Reshaping a nanobody against a putative paraquat-inducible protein A

The target was a putative paraquat-inducible protein A from Sphingomonadaceae, and the chain modelled may be only one domain of it. The binder was a nanobody of 119 residues, numbered here sequentially along the chain. The structures and the changes in binding described below were all computed, and none was tested at the bench.

The site posed a mixed chemical problem. One part was a loop running through Cys55, Pro56, Arg57, Cys58, Gly59 and Val60, with exposed backbone. Beside it lay a greasy patch formed by Phe32 and Phe86, and around both sat acidic residues: Glu44, Asp47, Asp48 and Asp61. A binder therefore had to settle against the loop, cover the aromatic patch and deal with the negative charge.

The target sequence: MSFPNETLDAAHRHSANHKAELERSEVCGCFFCEKAFAVKDIAEWVDDESGTALCPRCGVDAVIGSASGFPVADAKFIGAMRERWFN

The starting nanobody: QVQLVESGGGLVQAGGSLRLSCAASGSISNIYLMGWYRQAPGKQRELVAAISIYGVILYADSVKGRFTISRDNAKNTVYLQMNSLKPGDTAVYYCNLRDRYRRYRDGYWGQGTQVTVSS

In silico complex, binder last:
Amino acid sequence: MSFPNETLDAAHRHSANHKAELERSEVCGCFFCEKAFAVKDIAEWVDDESGTALCPRCGVDAVIGSASGFPVADAKFIGAMRERWFN
Amino acid sequence: QVQLVESGGGLVQAGGSLRLSCAASGSISNIYLMGWYRQAPGKQRELVAAISIYGVILYADSVKGRFTISRDNAKNTVYLQMNSLKPGDTAVYYCNLRDRYRRYRDGYWGQGTQVTVSS
Repeated sequence: MSFPNETLDAAHRHSANHKAELERSEVCGCFFCEKAFAVKDIAEWVDDESGTALCPRCGVDAVIGSASGFPVADAKFIGAMRERWFN
Repeated sequence: QVQLVESGGGLVQAGGSLRLSCAASGSISNIYLMGWYRQAPGKQRELVAAISIYGVILYADSVKGRFTISRDNAKNTVYLQMNSLKPGDTAVYYCNLRDRYRRYRDGYWGQGTQVTVSS
């Protein structure tokens, strides 16, 4: 039902400086607006060390790609991430 | 350096209304999320409402239908209209602003404004 905090914290580390990982990802998820999308839909990137995506739906830097190994399309997982990082 | 100026708090009777404002000034660019959190004595800080740069809004379940968040991008200001206030809404309300250059931090926080709802 719920995810351990350690899992949600590990996933959060994949939400920044992650352009290469996102480019290998079949699907990306946003843990603010909870929408899923393909990497090609990402229009804006923060110009930082390795690139950080802004969600194409809401503009928040809360994107995780499936290549991270986390279940980014799973509504329960994305909802838990939203609760931990935006509540 | 960014400064947040919060206003609109105070004492109000249950059922009343207040409007909170938070104006951001300083070296601000690329703001992507603005919002309000609150903390009552002895409780954890909790999200009240947030609004993204693209206008996507998140409300806490406890305030849906009673509170409305909005923003004025020209003034870098976020508002919280609080209607049908209940004693349980009593808390210090904090403005939070996140920009694209502070991804390793929680962003910027105001000093807080007290809202007290009496029965």

In the starting model, the binder's Tyr32 lay against target Val60 and Asp61, while Leu33, Ala50 and Leu58 covered the Phe32 side of the site. Ser52, Ile53, Tyr54 and Val56, all in the second binding loop (CDR2), met the cysteine loop. Arg98 and Arg100, in the third loop (CDR3), reached Phe86 and Val46.

The first variant put arginine in place of Ser52. This CDR2 serine packed on target Cys58 and its side chain hydrogen-bonded to the Cys58 backbone. With the starting design as reference, the predicted affinity of the binder decreased sharply, so the serine stayed. The model could no longer place the binder with confidence, which leaves no new contacts to interpret. A likely reason is that a long, charged side chain did not fit where a small polar one had sat against the loop.

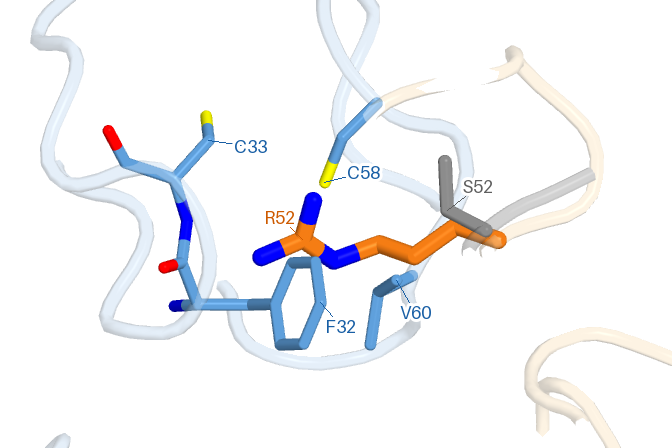
Arginine in place of Ser52, laid onto the earlier design's pose, with the old side chain in gray, the new one in orange and target residues Phe32, Cys33, Cys58 and Val60 in blue. Each close-up shows one of several predicted models, with close polar atoms joined by dashes; only those that persist from model to model count as bonds in the text.

The next variant carried three changes: phenylalanine in place of Tyr54, phenylalanine in place of Leu58, and tyrosine in place of Arg103. Tyr54 packed on Pro56, Cys58 and Gly59 and hydrogen-bonded to Glu44. Leu58 packed on Phe32 and Arg82, and Arg103 made only slight contact with Ala16 and Asn17. The predicted effect of the three together was a loss of affinity, and the starting design remained the incumbent. Phe54 kept its packing but had no hydroxyl with which to bond Glu44, Phe58 no longer touched Phe32, and Tyr103 held no lasting contact. Leu33 gained packing on Val60. The lost hydrogen bond and packing may have contributed, though the shares of the three changes cannot be separated.

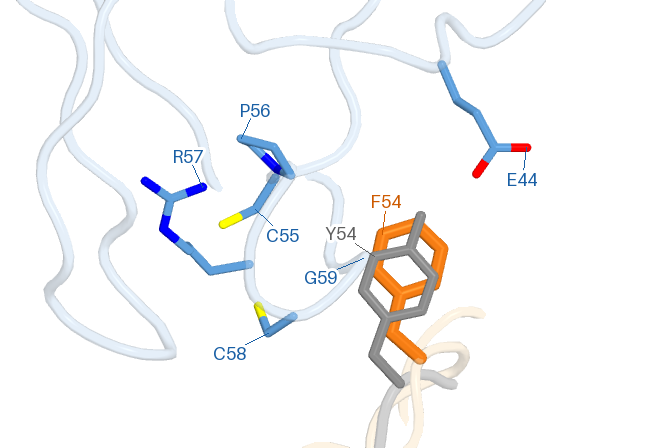
Phenylalanine in place of Tyr54, shown with target residues Glu44, Cys55, Pro56, Arg57, Cys58 and Gly59.

Another variant combined tryptophan in place of Tyr32, glycine in place of Ala50 and leucine in place of Ser52. Tyr32 packed on Val60 and Asp61 and hydrogen-bonded to Asp61, Ala50 packed on Phe32, and Ser52 made its contacts with Cys58. Predicted binding to the target was severely impaired, and none of the changes was kept. The predicted complex was too uncertain to read contacts from. Leucine cannot supply the side-chain hydrogen bond that Ser52 made, which may have mattered, but the other two changes could equally have been responsible.

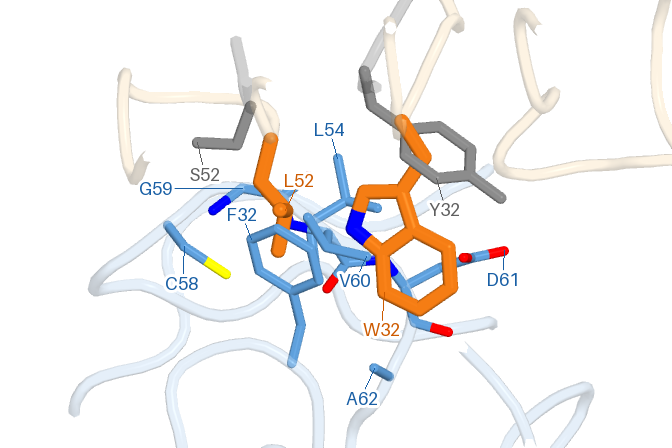
Tryptophan in place of Tyr32 and leucine in place of Ser52, laid onto the earlier design's pose, near target residues Phe32, Leu54, Cys58, Gly59, Val60, Asp61 and Ala62.

Leucine was then placed at Asp106, a CDR3 residue with no steady contact to the target. With leucine in place of Asp106, the binder was predicted to rank alongside the incumbent, which was left unaltered. Leu106 made no steady contact either, in keeping with a position that did not meet the target directly in this design.

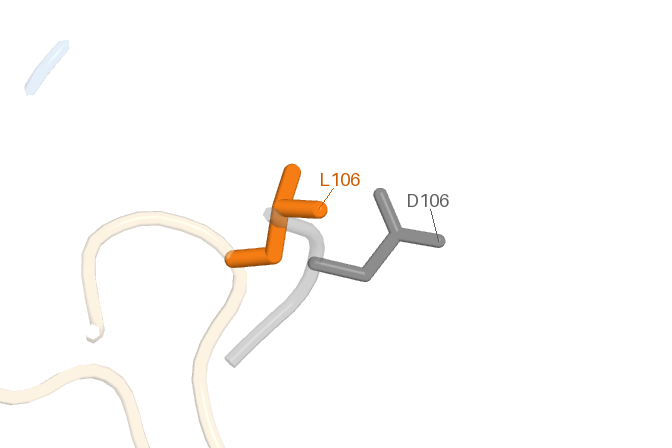
Leucine in place of Asp106, with the old binder laid onto the new pose and no target residue close enough to be drawn.

A further variant again placed arginine at Ser52, now with phenylalanine in place of Tyr54 and serine in place of Arg103. The old residues made the contacts already described: Ser52 with Cys58, Tyr54 with Glu44 and the cysteine loop, and Arg103 only marginally with Ala16 and Asn17. The combination was a large predicted loss for binding, and the starting design still stood. No reliable arrangement emerged at the interface. The bulky charge at position 52 is a plausible cause, since arginine there had fared badly alone, but the set does not prove it.

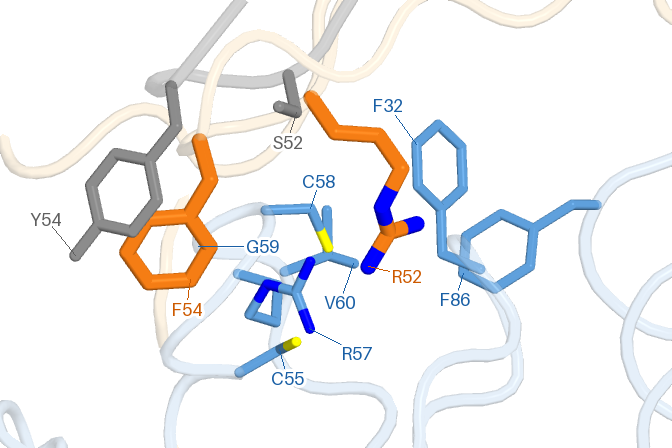
Arginine in place of Ser52 and phenylalanine in place of Tyr54, laid onto the earlier design's pose, with target residues Phe32, Cys55, Arg57, Cys58, Gly59, Val60 and Phe86.

The following variant had glutamine in place of Tyr32, leucine in place of Tyr54 and serine in place of Arg103. Tyr32 had contacted Val60 and Asp61, Tyr54 had contacted Glu44, Pro56, Cys58 and Gly59, and Arg103 had only grazed the target. Taken together, the changes were classed by prediction as affinity-enhancing, and all three were carried forward in a new incumbent. Gln32 still packed on Val60 and Asp61, with its side chain now hydrogen-bonded to the Asp61 backbone. Leu54 kept Cys58 and Gly59 but gave up Pro56 and Glu44, and Ser103 held nothing steadily. These contacts are no richer than before, so the interface does not explain the gain, and no single change can be credited.

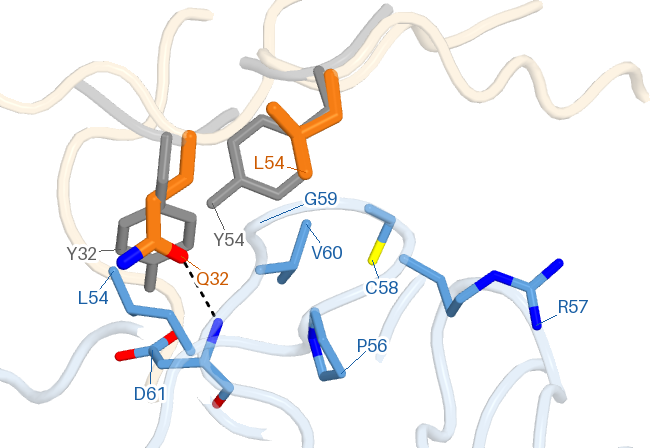
Leucine in place of Tyr54 and glutamine in place of Tyr32, with target residues Leu54, Pro56, Arg57, Cys58, Gly59, Val60 and Asp61.

On that background came phenylalanine in place of Ser52, leucine in place of Val56 and lysine in place of Arg100. Ser52 held Cys58, Val56 packed on Phe32 and Cys58, and Arg100 packed on Val46. With the incumbent as reference, the predicted affinity decreased greatly, and the three changes were dropped. The model again gave no trustworthy placement. Two of the changes enlarged side chains facing the cysteine loop, so crowding is a reasonable guess, but lysine's part is unknown.

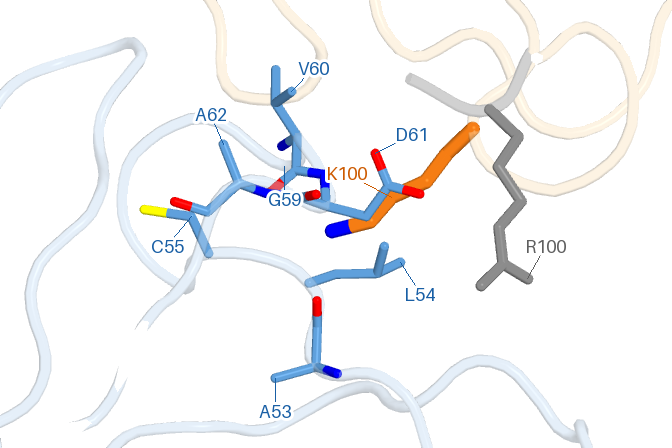
Lysine in place of Arg100, laid onto the earlier design's pose, with target residues Ala53, Leu54, Cys55, Gly59, Val60, Asp61 and Ala62.

Threonine in place of Ile57 altered a CDR2 residue that had no steady target contact. The predicted effect was that binding became neither stronger nor weaker, and the isoleucine was retained. Thr57 also stayed clear of the target, which fits a position with little direct role.

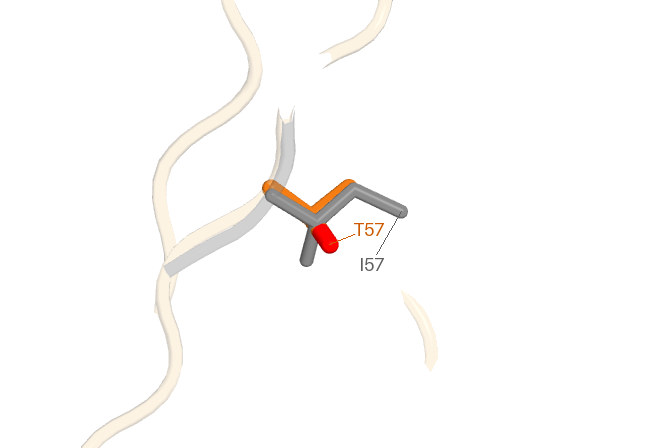
Threonine in place of Ile57, with no target residue close enough to be drawn.

Glutamate in place of Tyr101 altered a CDR3 position that likewise lacked steady contact. Predicted binding to the target was preserved, and the incumbent did not change. Glu101 made no steady contact, so even a new negative charge seems to have been tolerated there.

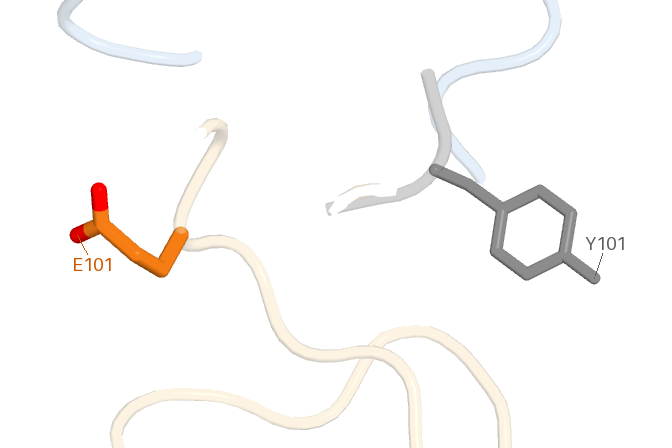
Glutamate in place of Tyr101, with the old binder laid onto the new pose and no target residue close enough to be drawn.

Three more changes were made together: threonine in place of Ile28, glycine in place of Asn30 and glutamine in place of Asp99. The first two positions lie in the first binding loop (CDR1) and the third in CDR3, and none had a steady contact. With these changes the binder was predicted to rank above the incumbent, and all three were carried forward. The new residues did not touch the target steadily either, but the neighbouring Arg98 gained a side-chain hydrogen bond to the Trp85 backbone. Removing the negative charge of Asp99 may have freed Arg98 for this, though the three changes were never separated.

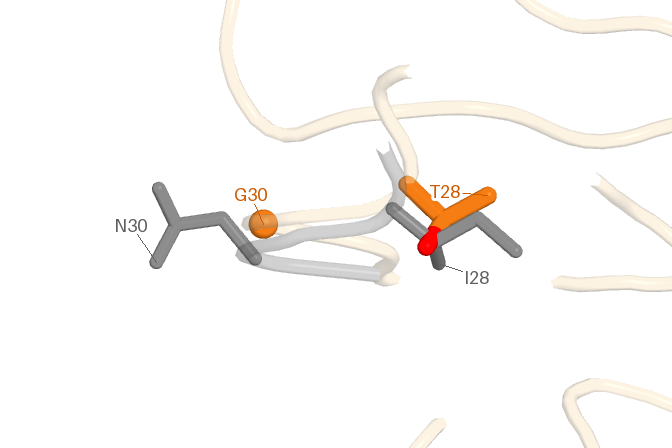
Threonine in place of Ile28 and glycine in place of Asn30, with no target residue close enough to be drawn.

The next variant brought tyrosine in place of Gln32, phenylalanine in place of Leu54 and isoleucine in place of Val56. Gln32 packed on Val60 and Asp61 and hydrogen-bonded to Asp61. Leu54 packed on Arg57, Cys58 and Gly59 and shared a backbone-to-backbone hydrogen bond with Cys58, while Val56 packed on Cys58. The set was a large predicted loss for binding, and the incumbent was kept. It was not for want of local contacts: Tyr32 reached the target's Val46, Leu54 and Asp61, Phe54 added Pro56, Ile56 added Phe32, and Arg98 formed a salt bridge with Asp61. Elsewhere, however, Leu33 left Phe86 for Val60, and Tyr37 lost its hydrogen bond to the Phe86 backbone and its packing on Asn87. The larger side chains may have shifted the binder off that side of the site.

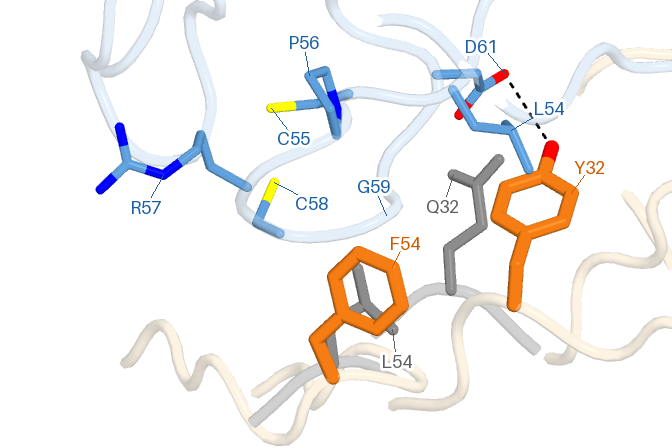
Phenylalanine in place of Leu54 and tyrosine in place of Gln32, with target residues Leu54, Cys55, Pro56, Arg57, Cys58, Gly59 and Asp61.

Leucine in place of Asp106 then came up a second time, on the current background, where Asp106 still had no steady contact. This single change was classed by prediction as affinity-enhancing, and Leu106 joined the incumbent. It did not touch the target itself, but Arg100 now formed salt bridges with Asp48 and Asp61 and packed on Thr52. Losing a nearby negative charge may have left Arg100 more available to the target's acids. The same change had been predicted neutral in the starting design, so its benefit appears to depend on the changes made since.

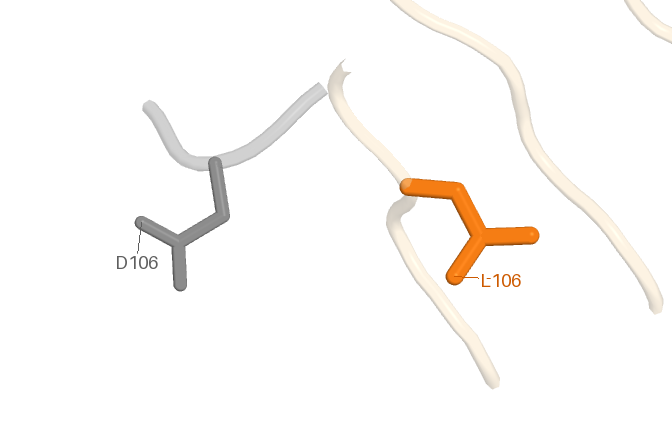
Leucine in place of Asp106 on the later background, with the old binder laid onto the new pose and no target residue close enough to be drawn.

A new combination had tyrosine in place of Gln32, valine in place of Leu54 and tyrosine in place of Ser103. Gln32 and Leu54 held Asp61 and the cysteine loop as before, and Ser103 made only faint contact with Asp48. With the incumbent as reference, the predicted affinity decreased markedly, and nothing was carried forward. Tyr32 kept the same contacts as the glutamine, but Val54 retained only Cys58, and Ile53 lost its packing on Gly59. The shorter valine probably covered less of the loop, although the tyrosines may also have contributed.

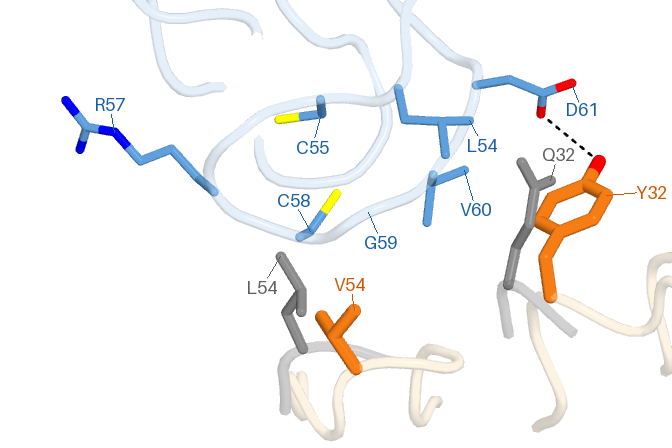
Tyrosine in place of Gln32 and valine in place of Leu54, with target residues Leu54, Cys55, Arg57, Cys58, Gly59, Val60 and Asp61.

Glutamate in place of Gln32 changed the charge at a residue that packed on Val60 and Asp61 and hydrogen-bonded to Asp61. The predicted effect was a loss of affinity, and the glutamine stayed. Glu32 still packed on Val60 and hydrogen-bonded to the Asp61 backbone, but its negative charge sat close to that of Asp61. Arg100 also gave up Asp48, Thr52 and Asp61 for a salt bridge with Glu44. Repulsion between like charges is the simplest explanation.

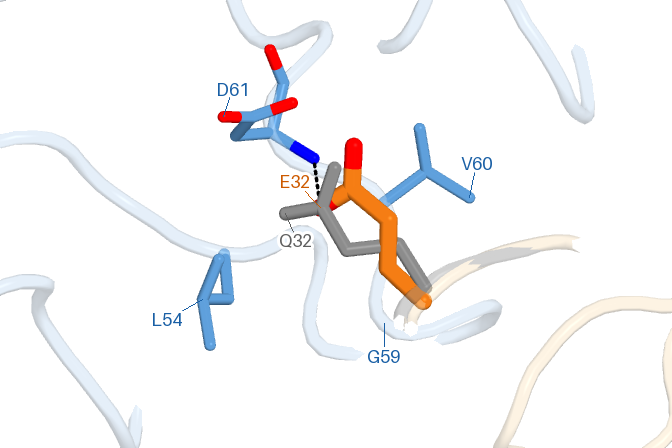
Glutamate in place of Gln32, with target residues Leu54, Gly59, Val60 and Asp61.

The next set was alanine in place of Leu54, tyrosine in place of Arg100 and glutamate in place of Arg102. Leu54 packed on Arg57, Cys58 and Gly59. Arg100 packed on Val46 and Thr52, hydrogen-bonded to Thr52 and formed salt bridges with Asp48 and Asp61, while Arg102 lay at the edge of Val46, Asp47 and Asp48. Predicted binding was severely impaired, and the incumbent held. Ala54 touched only Cys58, Tyr100 kept its packing and a hydrogen bond to Asp48 but no salt bridge, and Glu102 had no steady contact. Gln32 also lost its hydrogen bond to Asp61. Removing positive charge near the target's acids probably hurt, but the loss cannot be divided among the three.

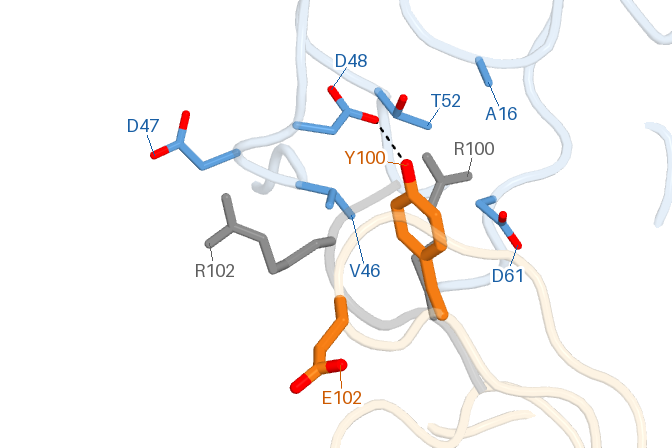
Tyrosine in place of Arg100 and glutamate in place of Arg102, with target residues Ala16, Val46, Asp47, Asp48, Thr52 and Asp61.

Alanine in place of Arg100 came as a single change, removing the side chain that met Val46, Asp48, Thr52 and Asp61. With this change the binder was predicted to rank below the incumbent, and the arginine was kept. Ala100 made only slight contact with Val46 and Asp61. Arg98 lost its hydrogen bond to the Trp85 backbone, and Arg105 lost its hydrogen bonds to Ser15. The missing charge and reach of Arg100 are the likely cause.

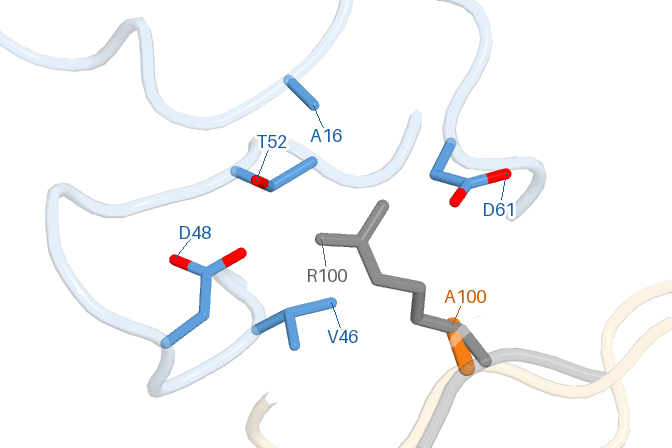
Alanine in place of Arg100, with target residues Ala16, Val46, Asp48, Thr52 and Asp61.

The best design overall was therefore the one completed by Leu106. It differed from the start by Thr28, Gly30, Gln32, Leu54, Gln99, Ser103 and Leu106, and its predicted binding was far stronger than that of the starting nanobody.

The best sequence: QVQLVESGGGLVQAGGSLRLSCAASGSTSGIQLMGWYRQAPGKQRELVAAISILGVILYADSVKGRFTISRDNAKNTVYLQMNSLKPGDTAVYYCNLRQRYRSYRLGYWGQGTQVTVSS

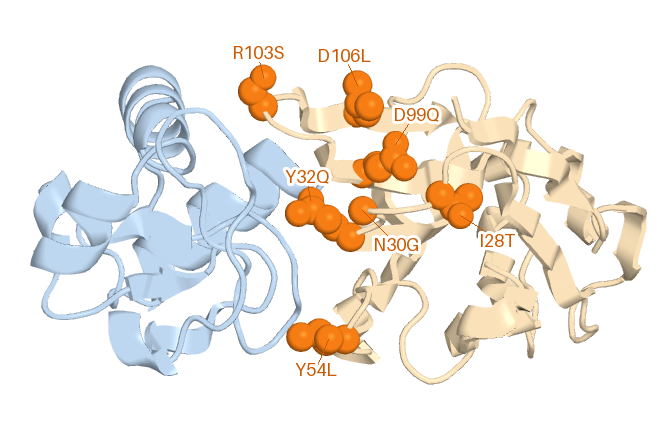
The whole final complex, with the target in pale blue, the binder in pale orange and the side chains that differ from the start as orange spheres.

The predictions favor a binder that meets this target with small or medium side chains at the cysteine loop and positive charge at its acidic edge. Position 52 is best left as serine, which is small and can hydrogen-bond to the Cys58 backbone: arginine fared badly there alone, and leucine and phenylalanine appeared only in losing sets. At position 54, leucine covers Arg57, Cys58 and Gly59, while valine, alanine and phenylalanine all came in losing combinations. Val56 and Leu58 are also worth keeping, with less certainty, because their replacements were never tried alone.

Position 32 wants a neutral polar side chain that can engage Asp61. Glutamine serves, and glutamate is to be avoided. Tyrosine is less clear, since it was part of the workable starting design and later of two poor sets. Arginine at position 100 is the clearest charged contact, pairing with Asp48 and Asp61, and Arg98 and Arg105 add hydrogen bonds nearby. Leu33, Ala50 and Tyr37 complete the contact with Phe32 and Phe86. Finally, residues that never touch the target can still matter: positions 57 and 101 tolerated change, but removing the acid at 106 was predicted to help once the background was right, and removing the one at 99 was part of a set that did so too. Acidic side chains beside the binder's own arginines therefore deserve suspicion.